Reading a nanobody interface on an HNH nuclease domain protein

The surface this binder covers is a stretch of helix and the loop that follows it, a patch where charged side chains lie among leucines and a tyrosine. It belongs to an HNH nuclease domain-containing protein from Cupriavidus taiwanensis, and the binder is a nanobody of 118 residues. All structures and binding outcomes here are computer predictions, not measurements.

Target sequence: MSSQKFSAAQREAIYKAHNGKCVYTRQLLDLASFHIDHVVPEELADDQTALEEVKRKLNLDEKFDLFGYANLLLATPGANMQKGSRVFNPDDCRFYLGIAEAKKPDVLGHLRVIAS

Starting nanobody: EVQLQASGGGLVQPGGSLRLSCAASGINFFKFHMSWYRQAPGKQREVVATILRDHITAYQDSVEGRFTISRDMAKNTVYLQMNSLKPEDTAVYFCNAINGRGPPLFYWGQGTQVTVSS

Predicted structure:
């Protein structure tokens, strides 16, 4: 469950960048009800020791932004709830973070067009 | 009052084609995203194709390359061109309009039945 708030423009930009597909199931997502999933769980914002340990294990830059587009993926509500606040093993985390990082320029590009 | 009416279904052989239409009244199409859903017997309803208000499209993997969603702004109508139909495409097809926030605004009446059978 994410406490990060997303504007309508942000939700649309992320949807477009990821081709409307759930990263876990590949299902085309209902525009009205899709979730935005944090690969490294958002809950770690409240536990700096745990967050630093995850960053160390994943060899993430000190500038890694837990709330940035490089940590965000699309998911069905069911797949997102199944994952919950779990941290994937390091290889899976790197895989999913790689997907999100690759899409970040597209998210920013769509956001600029939508916002103009 | 907004109304959406899906039509154009029928019985077709595998490999055949159908074009579904969703005529809309009471809405301004450029403000809405439009989607086609389908529901097969005993299955959950699924989104098969979406066209955003800026004309960007997205497709379910199982239909991509075979189905094409489009719209005619002058006729206030959304289409689903379905080619290379397979028995697994058999379902009732529905359309809806979404204004970019929250749940779908509209489902109208009965969908249109598509049956793919030899």
């Amino acid at each position: 469950m994410s406490s990060q708030k997303f504007s309508a423009a942000q939700r649309e930009a992320i949807y477009k960048a990821h081709n409307g597909k759930c990263v876990y199931t590949r299902q085309l997502l209902d525009l009205a009800s899709f979730h935005i999933d944090h690969v490294v769980p958002e809950e770690l914002a409240d536990d700096q020791t745990a967050l630093e340990e995850v960053k160390r294990k994943l060899n993430l830059d000190e500038k890694f932004d837990l709330f940035g587009y490089a940590n965000l993926l699309l998911a069905t509500p069911g797949a997102n709830m199944q994952k919950g606040s779990r941290v994937f093993n390091p290889d899976d985390c790197r895989f999913y973070l790689g997907i999100a990082e690759a899409k970040k320029p597209d998210v920013l590009g769509h956001l600029r067009v939508i916002a103009s | 009052e907004v109304q959406l009416q899906a039509s154009g279904g029928g019985l077709v052989q595998p490999g055949g084609s159908l074009r579904l239409s969703c005529a809309a009244s009471g809405i301004n199409f450029f403000k809405f995203h439009m989607s086609w859903y389908r529901q097969a017997p005993g299955k959950q309803r699924e989104v098969v194709a979406t066209i955003l208000r800026d004309h960007i499209t997205a497709y379910q993997d199982s239909v991509e390359g075979r189905f094409t969603i489009s719209r005619d702004m002058a006729k206030n109508t959304v289409y689903l061109q379905m080619n290379s139909l397979k028995p697994e495409d058999t379902a009732v097809y529905f359309c809806n309009a979404i204004n970019g926030r929250g749940p779908p605004l509209f489902y109208w009446g009965q969908g249109t039945q598509v049956t793919v059978s030899s």

Numbering runs sequentially along each chain and follows no antibody scheme. At the outset, the binder's CDR2 faces the target's helical Glu12 and Lys16, while CDR1 and CDR3 reach the loop at Leu31 and Ala32. The framework joins in: Tyr37 hydrogen-bonds to target Asp30, Val47 rests on Leu28, and Asp61 forms salt bridges with Lys21 and Arg26. Each mutant is made from, and compared with, the best design so far, called the working design. Changes always refer to binder residues.

What does His33Phe + Arg53Thr + His55Gly + Pro103Asp do? His33 in CDR1 lies against target Leu31, and Arg53 in CDR2 forms a salt bridge with Glu12. His55 in CDR2 and Pro103 in CDR3 have no lasting contact.

Result: Predicted affinity falls sharply, and no reliable binding arrangement emerges. Losing the salt bridge may matter, but four simultaneous changes leave the cause open.

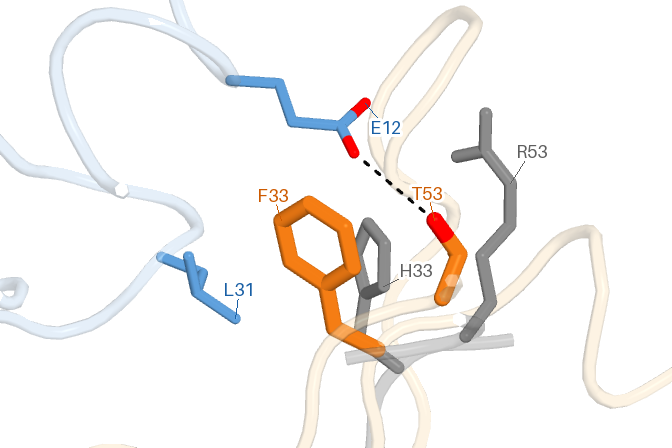
His33Phe and Arg53Thr beside target Glu12 and Leu31, with old side chains in gray, new ones in orange and target residues in blue. Only one of the repeated predictions is pictured each time, with dashes for its possible hydrogen bonds; the description keeps to bonds found in a majority of the models.

And His33Phe + Arg53Thr + Gly102Asp? The same contacts with target Leu31 and Glu12 are at stake, while Gly102 in CDR3 makes no consistent contact.

Result: This too is predicted to be very harmful, leaving the binder without a trustworthy placement. Suspicion falls on the two changes these mutants share.

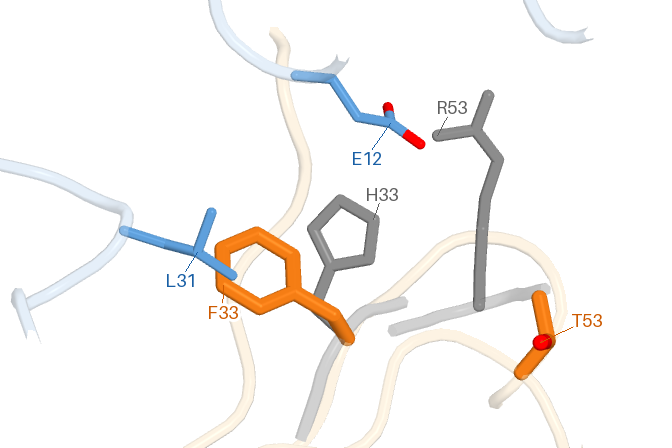
His33Phe and Arg53Thr shown with target Glu12 and Leu31.

What happens with Arg53Gly alone, which removes the side chain paired with target Glu12?

Result: The change is computed to be strongly unfavorable, with no credible complex. Arg53 probably offsets the repulsion between Glu12 and the binder's nearby Asp54, and glycine may also loosen CDR2. Losing arginine could therefore explain both earlier results.

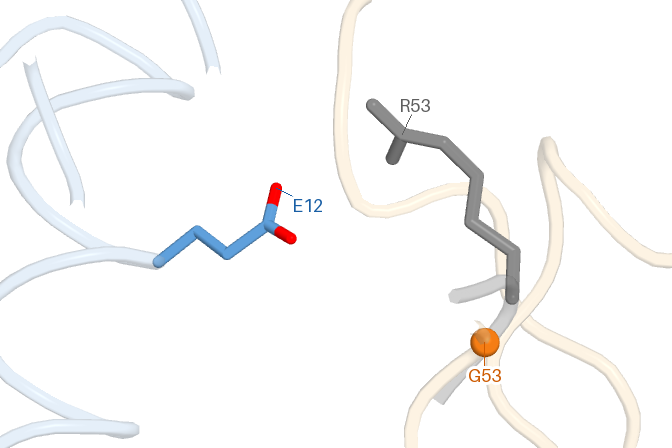
Arg53Gly opposite target Glu12.

How about Ala58Val? This small CDR2 residue only grazes target Asn19 and Leu28.

Result: It is predicted to be harmless, though no real improvement. Valine packs against Tyr15, Asn19 and Leu28, and the binder's Asp61 settles against Lys21. There is evidently room here, but the working design keeps alanine.

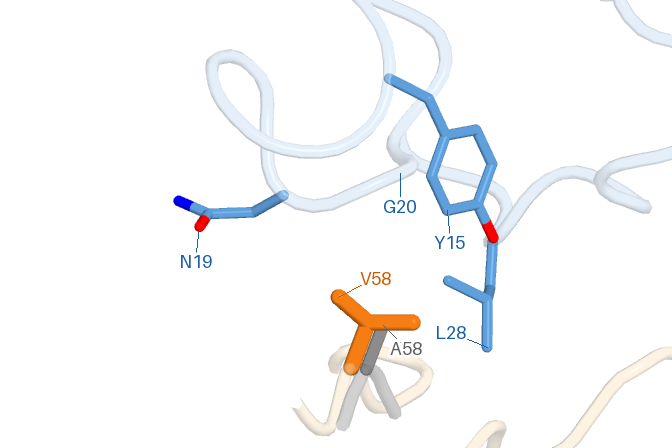
Ala58Val among target Tyr15, Asn19, Gly20 and Leu28.

What should we expect of His33Met + Leu52Ile + Gly102Arg? His33 and the CDR2 residue Leu52 both touch target Leu31, and Leu52 also meets Lys16. Gly102 has no regular partner.

Result: Predicted affinity drops steeply, and the binder's position becomes uncertain. Reshaping two neighbors of Leu31 may spoil the fit, although the added arginine could also be responsible.

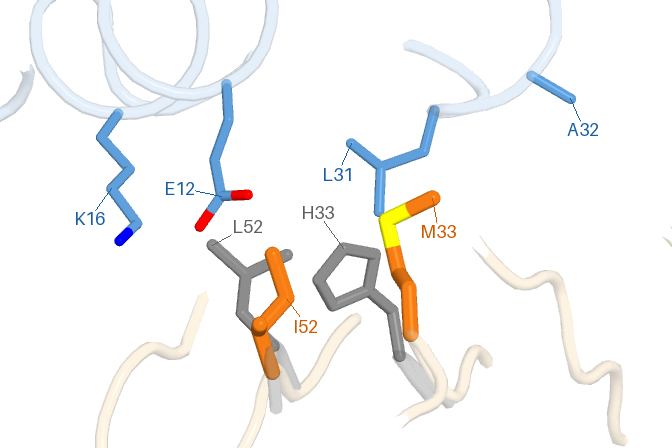
Leu52Ile and His33Met with target Glu12, Lys16, Leu31 and Ala32.

Does Pro104Ile make a difference? The proline, in CDR3, sits against target Ala32.

Result: The change is predicted to be tolerated, with about the same outcome as before, and proline stays. Isoleucine only brushes Arg11 and Ala32, so the proline ring seems dispensable.

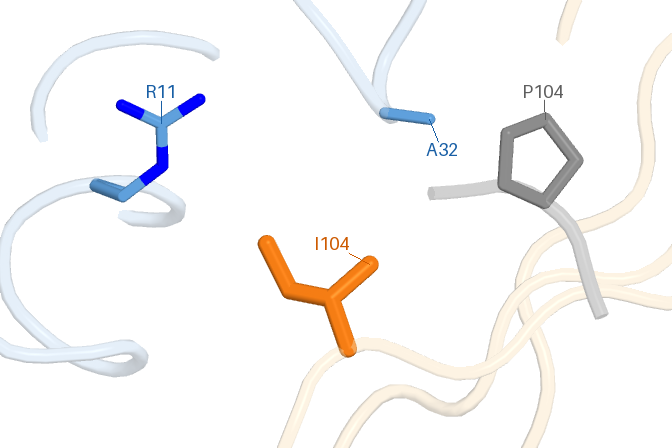
Pro104Ile near target Arg11 and Ala32.

What about Leu52Lys, at the position that touches target Lys16 and Leu31?

Result: It is predicted to be severely damaging, and no dependable complex forms. A likely reason is that it puts a positive charge beside Lys16, in a spot suited to nonpolar packing. Having Glu12 nearby apparently does not compensate.

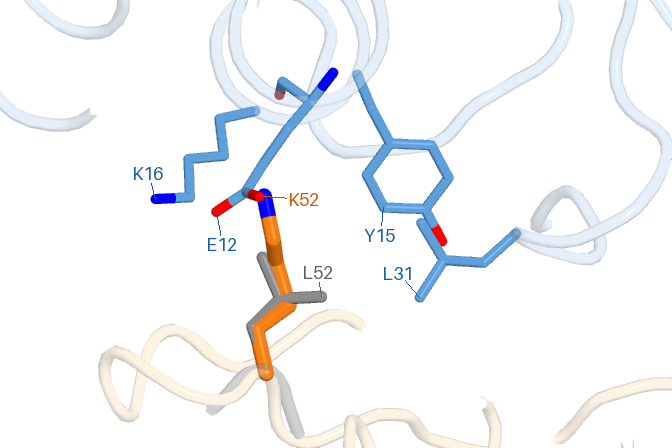
Leu52Lys with target Glu12, Tyr15, Lys16 and Leu31.

How does Thr50Arg + Asp54Glu + Tyr59His + Gly102Tyr fare? In CDR2, Thr50 lightly touches target Tyr15, Leu28 and Leu31, Asp54 forms a salt bridge with Lys16, and the backbone of Tyr59 hydrogen-bonds to Lys21. Gly102 has no stable contact.

Result: The set is computed to be highly unfavorable, with no convincing placement. A long, charged arginine among those nonpolar side chains is a plausible culprit, but it is not tested alone.

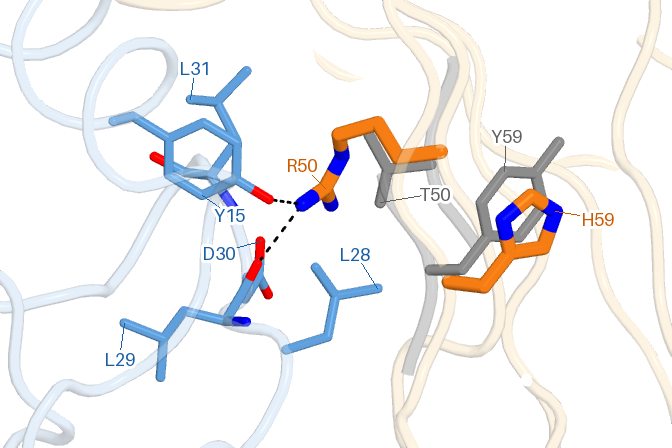
Thr50Arg and Tyr59His with target Tyr15 and the loop from Leu28 to Leu31.

What does Tyr59Ser do, at the residue whose backbone bonds to target Lys21?

Result: Predicted affinity holds roughly steady, and tyrosine is retained. Serine makes the same hydrogen bond, and the binder's Leu52 gains contact with Tyr15. A backbone bond needs no particular side chain, which probably explains the tolerance.

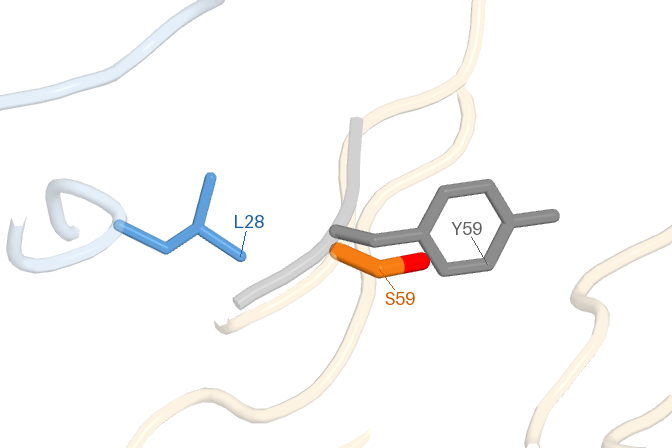
Tyr59Ser near target Leu28.

Where does His33Ser + Thr50Tyr + Gly102Val lead? His33 leans on target Leu31, Thr50 skims Tyr15, Leu28 and Leu31, and Gly102 holds no steady contact.

Result: Predicted affinity falls a long way, and the binder cannot be placed with confidence. Tyrosine may crowd position 50 while serine uncovers Leu31. Every mutant altering Gly102 has also fared badly, so a need for its flexibility cannot be excluded.

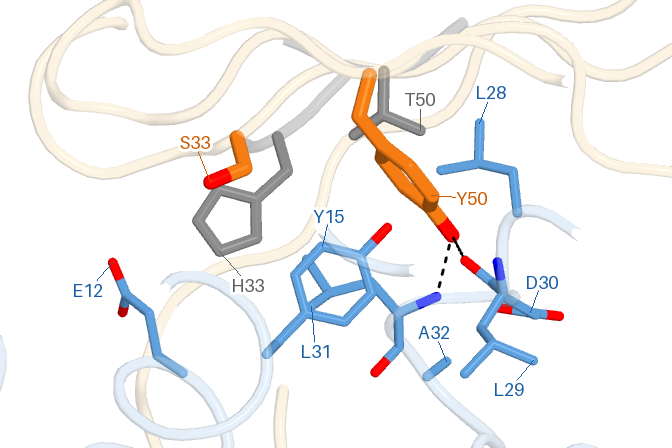
Thr50Tyr and His33Ser with target Glu12, Tyr15 and Leu28 through Ala32.

What of Ala58Phe, which puts an aromatic ring where alanine just reaches target Asn19 and Leu28?

Result: The change is predicted to be advantageous and enters the working design. Phenylalanine packs against Tyr15, Lys16 and Asn19. Its broad ring probably covers the helix in a way valine cannot, including the hydrocarbon stem of Lys16.

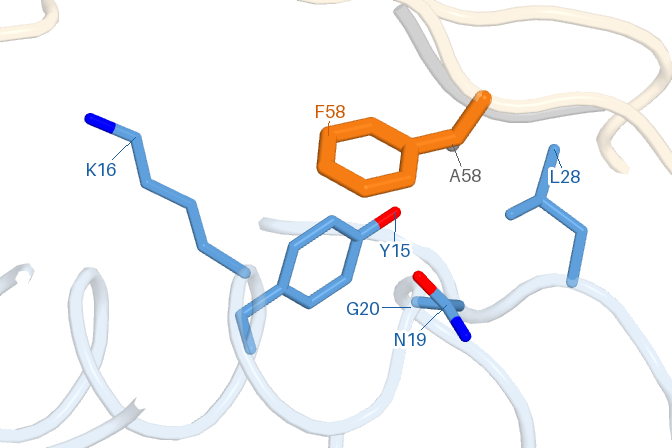
Ala58Phe with target Tyr15, Lys16, Asn19, Gly20 and Leu28.

What does the same ring do in Leu52Phe? The leucine lies against target Lys16 and Leu31.

Result: Predicted affinity rises, and Phe52 is carried forward. It keeps both contacts and adds Glu12 and Tyr15. A large, uncharged side chain seems to suit this space between helix and loop, consistent with the poor showing of lysine.

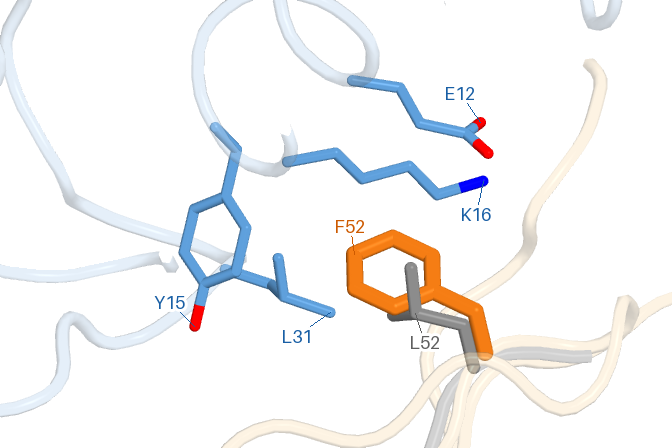
Leu52Phe among target Glu12, Tyr15, Lys16 and Leu31.

How does Phe52Ile + Ile56Met + Phe58Leu + Gly100Ile compare? The two rings together cover target Glu12, Tyr15, Lys16, Asn19 and Leu31. Ile56 in CDR2 rests on Lys16, and Gly100 in CDR3 grazes Glu12.

Result: The combination is predicted to be very harmful, and the binder shifts. Ile52 retains only Lys16, which Met56 also touches. Leu58 meets Tyr15, Asn19 and Leu28, while Ile100 brushes Ala8 and Glu12. Loss of the rings is a reasonable explanation, suggesting that nonpolar character alone is insufficient.

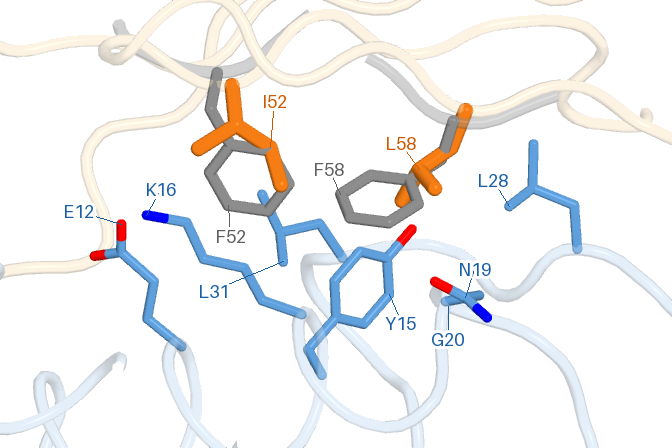
Phe58Leu and Phe52Ile with target residues including Tyr15, Lys16, Asn19 and Leu31.

What follows from Ile56Val, which trims one carbon from a side chain packed against target Lys16?

Result: Predicted affinity falls sharply. The binder moves, Val56 ends up in faint contact with Lys21 and Arg26, and the backbone bond from the binder's Tyr59 to Lys21 is lost. The missing carbon may help seat CDR2, though this is a large effect for so small a change.

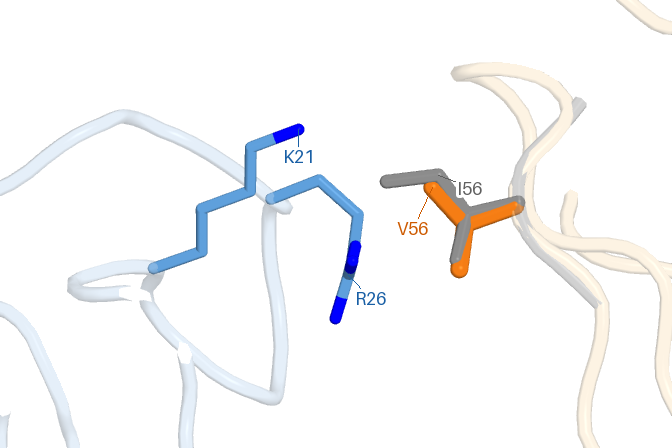
Ile56Val shown with target Lys21 and Arg26.

What about Ser35Gln + Phe52Leu + Phe58Asp + Tyr59Ser? Ser35 in CDR1 has no lasting contact, both phenylalanines lie on target Tyr15 and Lys16, and Tyr59 bonds to Lys21 through its backbone.

Result: The mutant is computed to be strongly unfavorable despite several new contacts. Gln35 packs on Leu31 and hydrogen-bonds to the backbone of Leu29 and Leu31, while the binder's Arg53 regains its salt bridge with Glu12 and Gln60 packs on Leu28. However, Leu52 holds only Lys16, Asp58 lies against nonpolar Leu28, and Ser59 loses the backbone bond. The gains apparently cannot repay these losses.

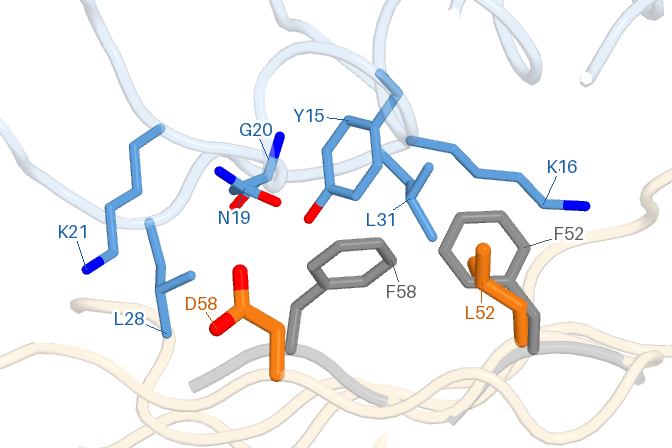
Phe52Leu and Phe58Asp with target residues including Tyr15, Lys16, Leu28 and Leu31.

How does Ile56Val + Pro104Ile + Phe106Gln turn out? Ile56 touches target Lys16. In the working design's CDR3, Phe106 packs against Ala32, and Pro104 no longer has a steady contact.

Result: The trio is predicted to be helpful, and all three changes are kept. Val56 now stays on Lys16. Ile104 and the binder's Ile98 pack against Ala32, which Gln106 only grazes. Repacking of CDR3 may be the benefit, but no single change can be credited, and the contacts do not explain why valine is now accommodated.

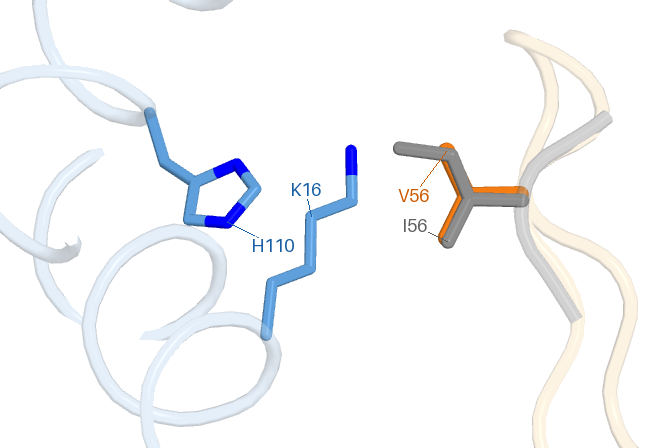
Ile56Val with target Lys16 and His110.

Does Ile98Leu matter? This CDR3 isoleucine lies against target Leu31 and Ala32.

Result: The swap is predicted to be harmless but brings no clear gain, so Ile98 remains. Leucine makes the same contacts, suggesting that either branching pattern fits.

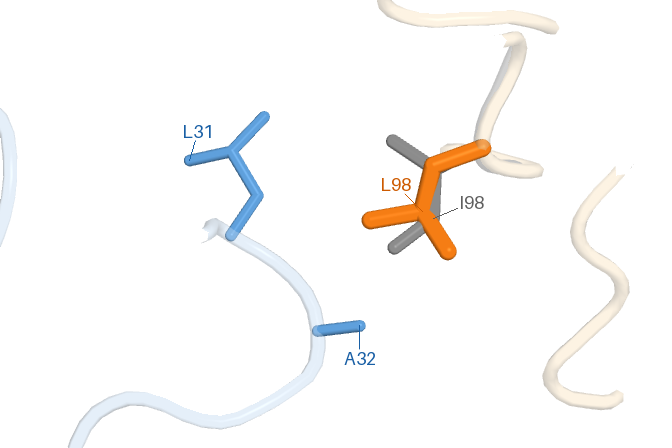
Ile98Leu beside target Leu31 and Ala32.

What comes of Asn28Ile + His55Gly + Val56Ile + Gly100Thr? Asn28 in CDR1 and His55 have no regular contact, Val56 sits on target Lys16, and Gly100 skims Ala8 and Glu12.

Result: Predicted affinity rises, and this becomes the working design. Ile56 packs on Lys16, Thr100 lightly touches Ala8 and Leu31, and Ile28 and Gly55 still have no steady partner. Restoring isoleucine may help, as may altered loop shapes, but the contacts do not settle it.

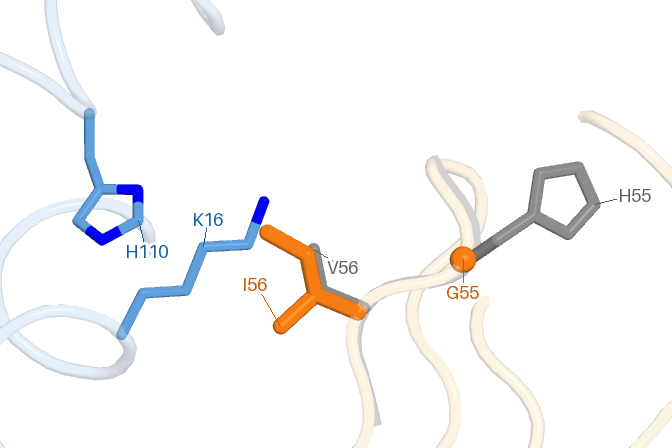
Val56Ile and His55Gly with target Lys16 and His110.

That mutant is the best design overall, with a confidently modelled interface and predicted binding far better than at the start. It carries Asn28Ile + Leu52Phe + His55Gly + Ala58Phe + Gly100Thr + Pro104Ile + Phe106Gln.

Final nanobody: EVQLQASGGGLVQPGGSLRLSCAASGIIFFKFHMSWYRQAPGKQREVVATIFRDGITFYQDSVEGRFTISRDMAKNTVYLQMNSLKPEDTAVYFCNAINTRGPILQYWGQGTQVTVSS

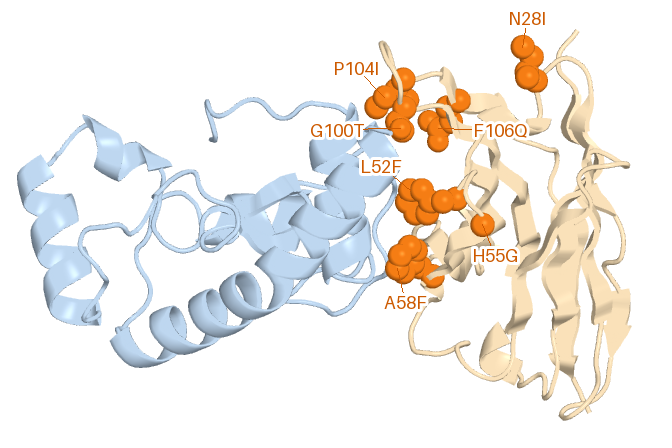
The final complex, with the target pale blue, the binder pale orange and side chains that differ from the start as orange spheres.

So what does this target want? The predictions most clearly favor phenylalanine at binder positions 52 and 58, covering target Tyr15 and Lys16, with Ile56 alongside. On the target's loop they favor nonpolar packing from Val47 on Leu28 and Leu29, isoleucine or leucine at 98 on Leu31 and Ala32, and Ile104 on Ala32, with His33 retained against Leu31. Polar contacts persist around this core: binder Tyr37 with Asp30, Asp54 with Lys16, Asp61 with Lys21 and Arg26, and the backbone of position 59 with Lys21.

The predictions argue against lysine at 52, against giving up the two rings, and against removing Arg53, although its salt bridge is not a steady feature of the final model. Shortening Ile56 is risky and depends on context. Bulky residues at 50 and replacements for His33 or Gly102 also call for caution, but that evidence comes only from combined changes.